# Shaping a minibinder to an M67 family peptidase

A tryptophan sits in a loop on this M67 family peptidase, close to a helical surface lined with leucines and bordered by charged side chains. A 66-residue minibinder is modelled against this site, meeting it mainly with its first and third helices. All structures and outcomes here come from a structural model, so they are plausible predictions that no experiment has checked.

Target sequence: MMVKLKGRLFRLLLEEVRRRYPIEACGILFGYVNSDEVRIEVAVFLRNMLESEFMFQIDPEELLKVLIEYEGRGLSHIGFFHSHPRCSKPSTMDLRYMKLWPGSIWVIVSCRESRMEAYRVIDGYLEKATIVIEDDNIV

Starting binder: MKQKFDIKKFEKLVEKLLDSYGLDDETYEKILRASKRKLKELIKMKDVIEAFFALIHFVRKEIKKA

Predicted complex (target, then binder):
Amino acid sequence: MMVKLKGRLFRLLLEEVRRRYPIEACGILFGYVNSDEVRIEVAVFLRNMLESEFMFQIDPEELLKVLIEYEGRGLSHIGFFHSHPRCSKPSTMDLRYMKLWPGSIWVIVSCRESRMEAYRVIDGYLEKATIVIEDDNIV
Amino acid sequence: MKQKFDIKKFEKLVEKLLDSYGLDDETYEKILRASKRKLKELIKMKDVIEAFFALIHFVRKEIKKA
């Protein structure tokens, strides 16, 4: 599985994640999907209901509203993102959420490392996806 | 955080989601019934927010099957 996004979006994610530090940022990813490749076009930040440095939780009513709005624009839901202060590995709690929405892409952004990693749960197994950050001028 | 488990709120969210897809009446009713059955399983979960999360995923998956 390959996850592609433009450098501009990558920088926007890092900047906003840093702005919200130390609270975990979270949100929803939209773009285009095919069998072995997804392209992230939009990241929609949502309020972390827990306002926590250690955990995140998305309001399901806000999730539903955003899903309807952005899919109505012709984008596909790709998955979710959230931030960690230190590393980009999923926590036990993150894995619980991933198992509730299997096959979805989960992007974890590390504030300390200025780095992101992508994951999904397929058939109960955690799989790491490959992130490709594209030049802003590539079509 | 005092999240009440309100079955009517869950059902309303399911209807709102189904309405966004322009389904015919037969398909709408089929998925609504399946969603209500799934909700009976989900109300056993300790975390209401996780139950909502799972329900939204289930309904969307059923729509894609239709």

Substitutions are always in the binder. Each variant is built from and compared with the current lead, the best design up to that point.

## Helix 3 along the tryptophan loop

From what the model says, Glu50 to Asp likely has no effect on binding. The glutamate in helix 3 forms a salt bridge with the target's Arg96 and lies against its Tyr97 and Leu100. The shorter aspartate reaches only Leu100, which suggests that the bridge contributes little here. The starting design remains the lead.

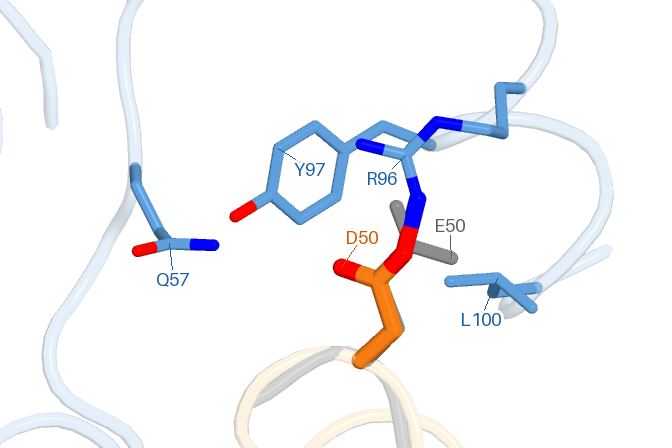
Glu50 to Asp beside the target's Arg96, Tyr97 and Leu100, with the old side chain gray, the new one orange and target residues blue. Dashes in these pictures mark polar contacts in a single prediction; the discussion ignores those that don't recur across predictions.

Predicted effect on affinity, His57 to Met: detrimental. The histidine hydrogen-bonds to the target's Trp101 and rests against both that residue and Pro102. Methionine keeps only a nonpolar contact with Trp101, and the binder's Tyr21 and Arg60 also lose contacts. A flexible chain probably covers this loop less well than a flat ring, and His57 stays.

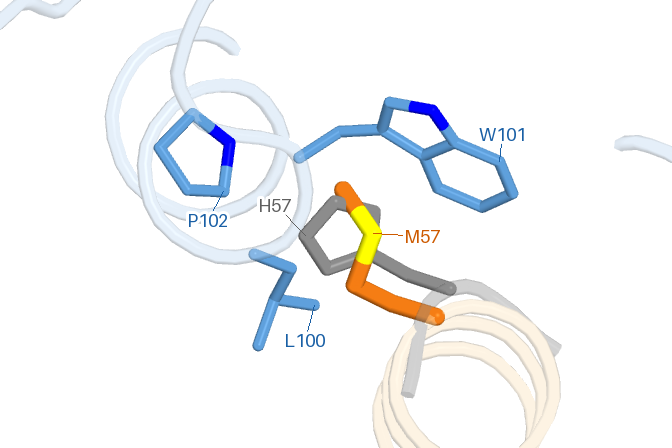
His57 to Met beside the target's Leu100, Trp101 and Pro102.

Once Ile49 to His and Glu50 to Asp are introduced together, the binder is expected to bind more tightly. His49 keeps the isoleucine's contacts with the target's Gln57 and Pro60 and adds its Met49. This time Asp50 retains the glutamate's partners, including Arg96, and gains a hydrogen bond to the target's Gln57, as does the binder's Asp47. Since Asp50 alone is neutral, the gain probably comes from the histidine or from the pairing. Both enter the lead.

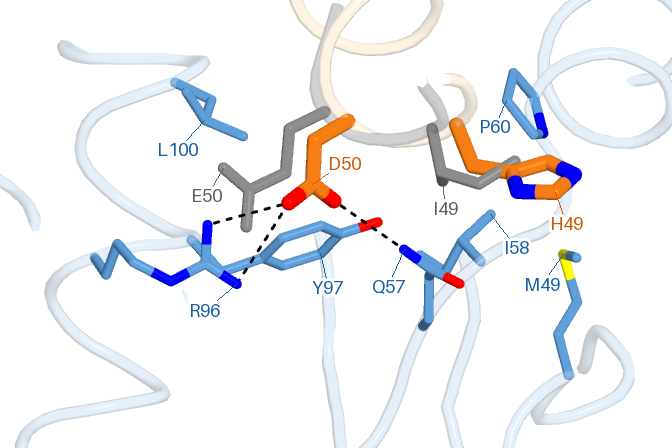
Ile49 to His and Glu50 to Asp among the target's Met49, Gln57, Pro60 and Arg96.

## The leucine-rich surface and the binder's helical bundle

The variant combining Leu13 to Arg, Leu17 to Glu and Phe52 to Tyr is predicted to bind far less avidly than the current lead. Both leucines, in helix 1, lie against the target's Leu64, while Phe52 covers its Pro60. The model cannot place this variant reliably, so its contacts are unknown. Putting charges against a hydrophobic patch is a plausible cause, though no single substitution can be blamed. None is kept.

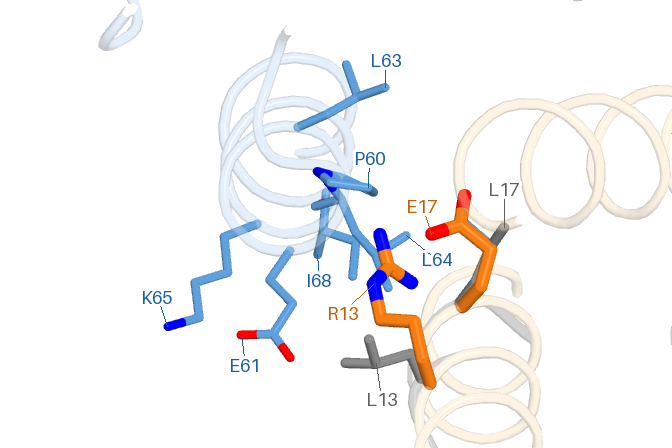
Leu13 to Arg and Leu17 to Glu, laid onto the earlier design's pose near the target's Glu61, Leu64 and Ile68.

Swapped into the current lead, Lys16 to Asp, Asp50 to Tyr and Phe53 to Leu severely impair predicted binding. Phe53 fills a pocket formed by the target's Leu63, Phe80, Tyr97, Leu100, Trp101 and Trp106, whereas leucine reaches only Tyr97. Tyr50 gains contact with the target's Met93 but gives up the salt bridge and hydrogen bond. Position 16 only grazes the target either way. The underfilled pocket is a likely contributor, and the set is dropped.

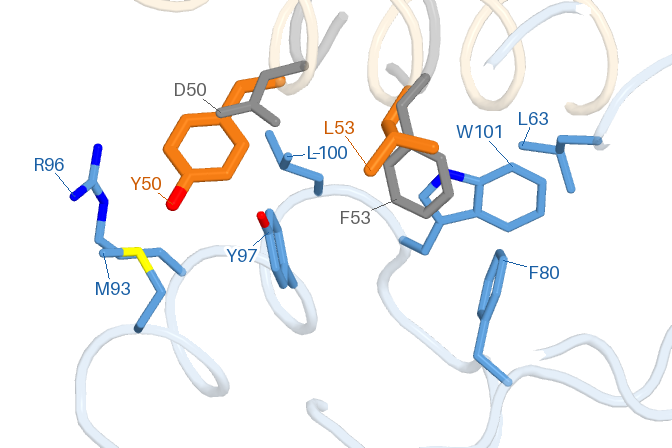
Phe53 to Leu and Asp50 to Tyr among the target's Phe80, Arg96, Tyr97 and Trp101.

From what the model says, Leu17 to Tyr likely enhances binding. Leucine touches only the target's Leu64. Tyrosine extends along the same target helix to Leu67 and Ile68 and hydrogen-bonds to Glu71, while the binder's Phe10 gains contact with Glu61 and Leu64. A nonpolar ring with a polar tip seems well matched to a hydrophobic strip ending in a carboxylate. Tyr17 joins the lead.

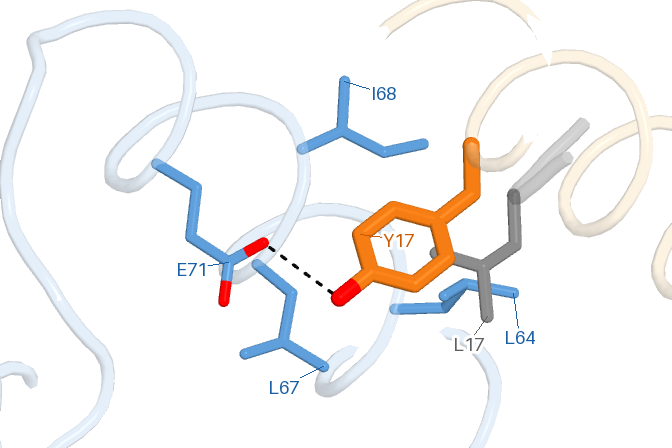
Leu17 to Tyr beside the target's Leu64, Leu67, Ile68 and Glu71.

Predicted effect on affinity, Leu39 to Val: detrimental. Neither side chain, in helix 2, makes steady contact with the target, so direct contacts do not explain the result. The binder's Phe5 and Phe10 both lose the target's Pro60, perhaps because a smaller, β-branched residue alters how the bundle fits together. Leu39 is retained.

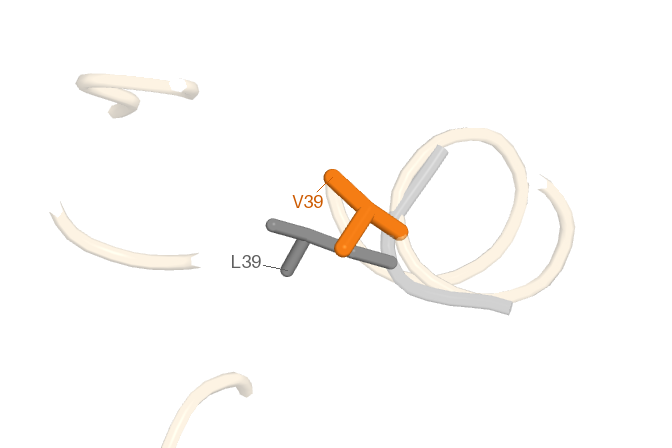
Leu39 to Val, with no target residue close enough to be drawn.

## The pocket and its rim

Once His57 to Tyr is introduced, the binder is predicted to bind neither more tightly nor more weakly. Tyrosine loses the hydrogen bond to the target's Trp101 but, unlike methionine, still covers both Trp101 and Pro102. This suggests that the ring matters more than that bond. The lead keeps histidine.

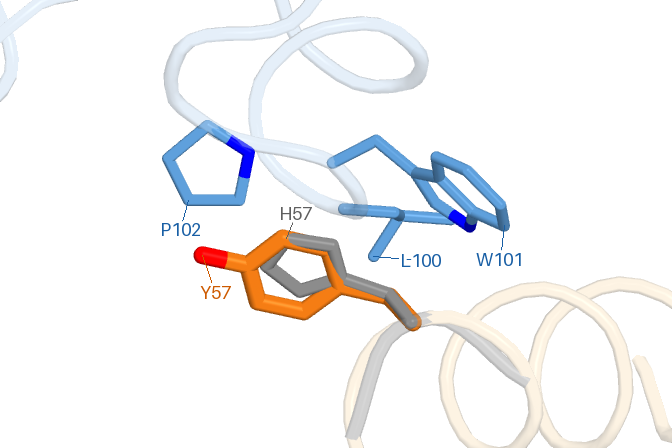
His57 to Tyr beside the target's Leu100, Trp101 and Pro102.

The variant with Phe10 to Asp, Phe53 to Val and His57 to Phe is expected to bind much less avidly than the current lead. Asp10 gives up the phenylalanine's contacts with the target's Pro60, Glu61 and Leu64, and brings a negative charge to a position near that glutamate. Val53 gains Pro60 but falls short of Phe80, Tyr97 and Trp106 in the target's pocket. Phe57 covers the loop much as tyrosine does, so the other two substitutions are the likelier causes. All are discarded.

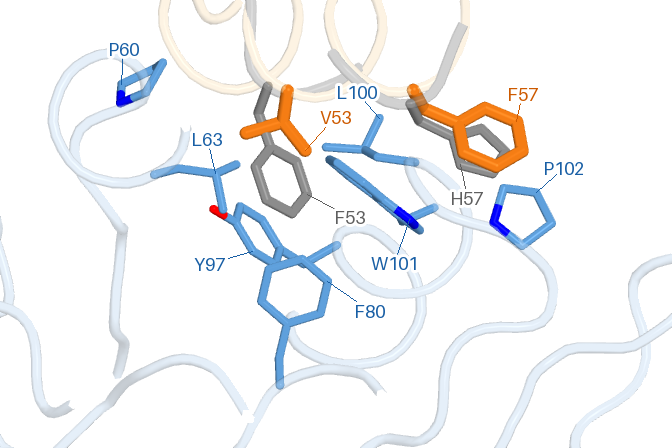
Phe53 to Val and His57 to Phe among the target's Leu63, Phe80, Trp101 and Pro102.

Swapped into the current lead, Met1 to Ser, Phe52 to Leu and Arg60 to Lys boost predicted binding. Position 1 has no steady target contact before or after, and Leu52 meets the target's Pro60 as phenylalanine does. Lys60 preserves the salt bridge to the target's Glu71 and the contact with Trp101, but loses His77. The binder's His57 also loses its hydrogen bond to Trp101. These contacts do not account for the gain, and all three substitutions go forward without individual credit.

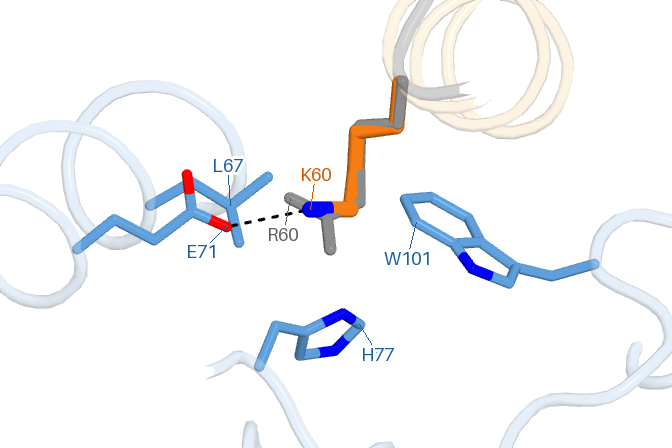
Arg60 to Lys beside the target's Glu71, His77 and Trp101.

From what the model says, His49 to Phe likely leaves binding unchanged. Both rings lie against the target's Met49 and Pro60, so a flat side chain appears sufficient here, with or without the histidine's nitrogens. His49 stays in the lead.

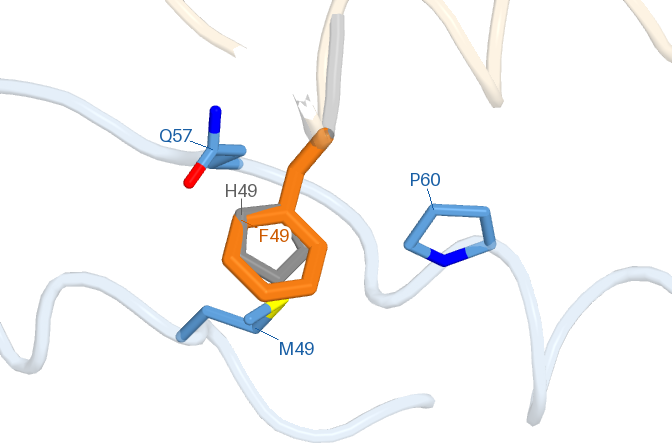
His49 to Phe beside the target's Met49, Gln57 and Pro60.

Predicted effect on affinity, Asp50 to Ile with Leu52 to Met and Lys60 to Tyr: strongly detrimental. Ile50 still touches the target's Tyr97 and Leu100 but cannot hydrogen-bond to its Gln57. Tyr60 replaces the salt bridge to the target's Glu71 with a hydrogen bond, while Met52 remains on Pro60. The binder's Lys9 and Phe10 also lose contacts. Removing charged residues from the polar rim may be costly, though their effects cannot be separated. The lead is unchanged.

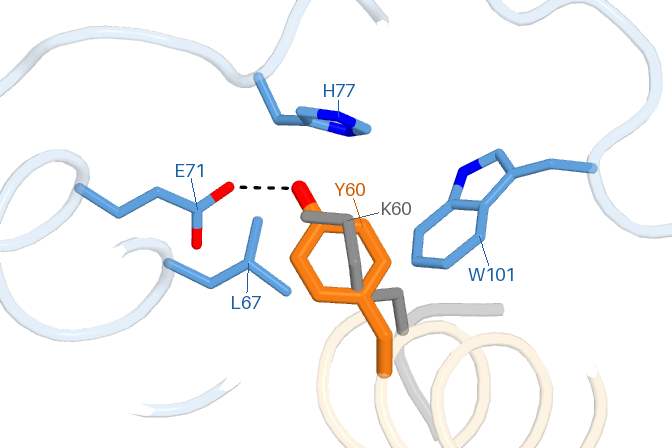
Lys60 to Tyr beside the target's Glu71, His77 and Trp101.

## Where helices 1 and 3 meet the target

Once Phe5 to Lys, Asp6 to Asn and Ile56 to Met are introduced, the modelled binder becomes weaker. Lys5, in the N-terminal loop, loses the phenylalanine's contact with the target's Glu61, and position 6 has no steady partner either way. Ile56 spans the target's Pro60, Leu63, Leu64 and Trp101, but methionine holds only the last two. The binder's Phe10 loses contacts too, so thinner hydrophobic coverage is a reasonable explanation. None of these is adopted.

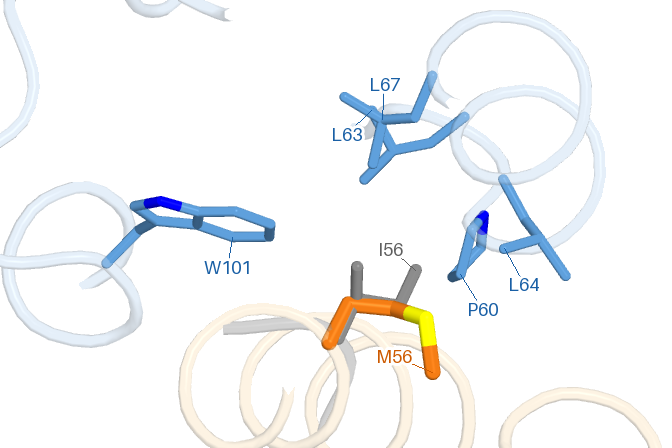
Ile56 to Met among the target's Pro60, Leu63, Leu64 and Trp101.

The variant carrying Tyr17 to Lys, Asp50 to Glu and Leu52 to Met is predicted to bind less avidly than the current lead. Lys17 forms a salt bridge with the target's Glu71 and still touches Leu64 and Ile68, but loses Leu67. Glu50 trades the hydrogen bond to the target's Gln57 for a bridge to Arg96, and Met52 keeps Pro60. The new salt bridges do not rescue the variant, possibly because exposed ion pairs repay less than a well-seated ring. It is set aside.

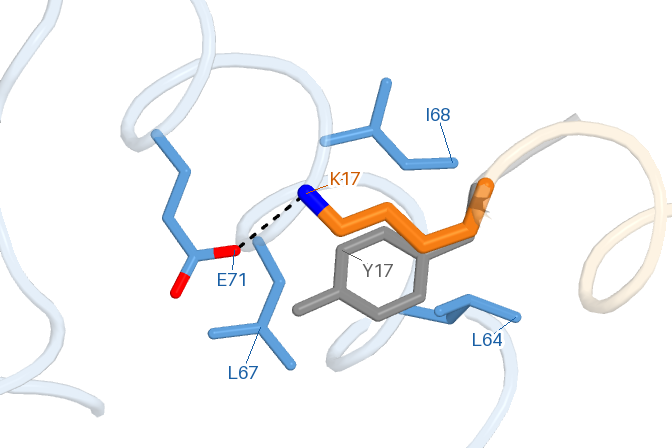
Tyr17 to Lys beside the target's Leu64, Leu67, Ile68 and Glu71.

Swapped into the current lead, Lys9 to Tyr, Lys16 to Glu and Phe53 to Met greatly impair predicted binding. Tyr9 exchanges a salt bridge with the target's Glu61 for a hydrogen bond, Glu16 only brushes Ile68, and the binder's Phe10 loses its hold. Met53 loses the target's Tyr97, Leu100 and Trp106, but still reaches Leu63, Phe80 and Trp101, adds Pro60 and makes a backbone hydrogen bond to Trp101. With both helices altered, the cause is uncertain, and the lead stands.

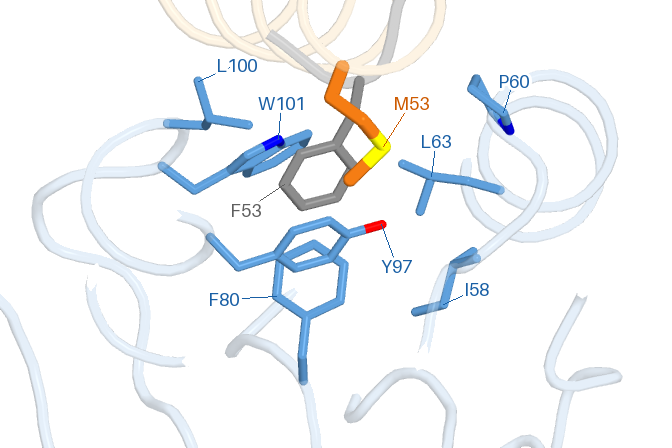
Phe53 to Met among the target's Pro60, Leu63, Phe80 and Trp101.

From what the model says, Phe53 to Met together with Leu55 to Ile and His57 to Tyr likely enhances binding. Met53 covers the target's Pro60, Leu63, Phe80 and Tyr97 and again makes the backbone hydrogen bond to Trp101. Tyr57 keeps the histidine's contacts and adds a hydrogen bond to the backbone of the target's Pro102. Position 55 has no steady target contact, while the binder's His49 gains hydrogen bonds to the target's Gln57 and Ile58 backbone.

Tyr57 alone is neutral in an earlier lead, so the credit belongs to the combination. Methionine can evidently suit the pocket, which points toward the helix 1 substitutions as the trouble in the previous variant. All three changes are carried forward.

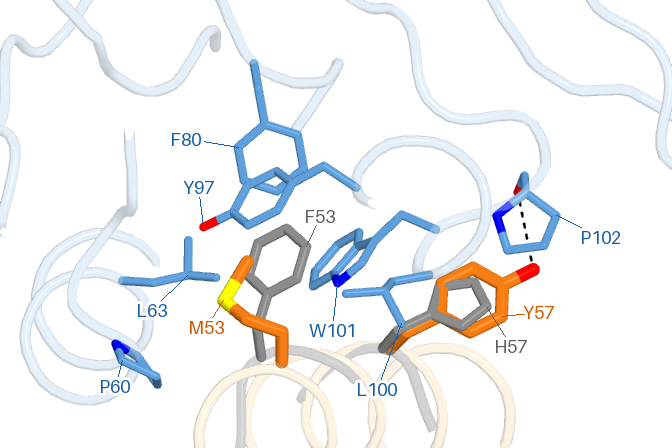
Phe53 to Met and His57 to Tyr among the target's Leu63, Phe80, Trp101 and Pro102.

## What the site asks of a binder

This last variant is the best overall, with a confidently modelled interface and far better predicted binding than the starting design.

Final binder: SKQKFDIKKFEKLVEKYLDSYGLDDETYEKILRASKRKLKELIKMKDVHDALMAIIYFVKKEIKKA

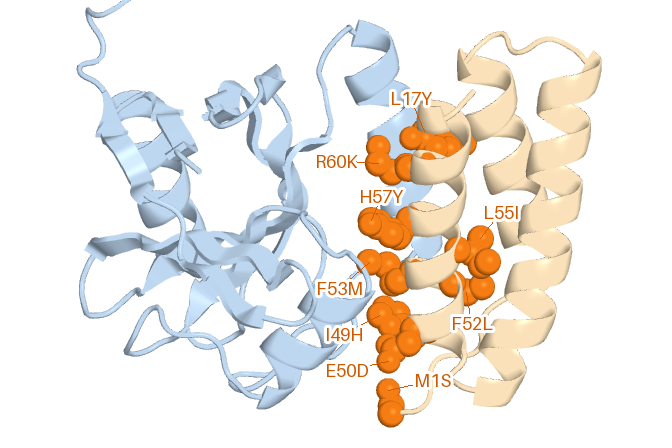
The final complex, with the target pale blue, the binder pale orange and side chains that differ from the start as orange spheres.

The predictions favor a hydrophobic center on binder helix 3. Position 53 suits phenylalanine or methionine, long enough to reach the target's Phe80, with Ile56 and Leu52 covering the neighboring surface. Flat rings are preferred at binder position 49, over the target's Pro60, and at position 57, against its Trp101 and Pro102.

On helix 1, they favor Phe10 and Leu13 against the target's Leu64, and above all Tyr17, which follows the hydrophobic strip to Glu71. Around the rim, the better designs keep the binder's Lys9 opposite Glu61, a positive residue at 60 opposite Glu71, and an acidic residue at 50 near the target's Gln57 and Arg96.

The predictions argue against methionine at 57 and valine at 39, even though the latter lies away from the interface. Less directly, since these changes come in combinations, they discourage shorter branched residues at 53, charges at 10, 13 or 17, and loss of the rim's complementary charges.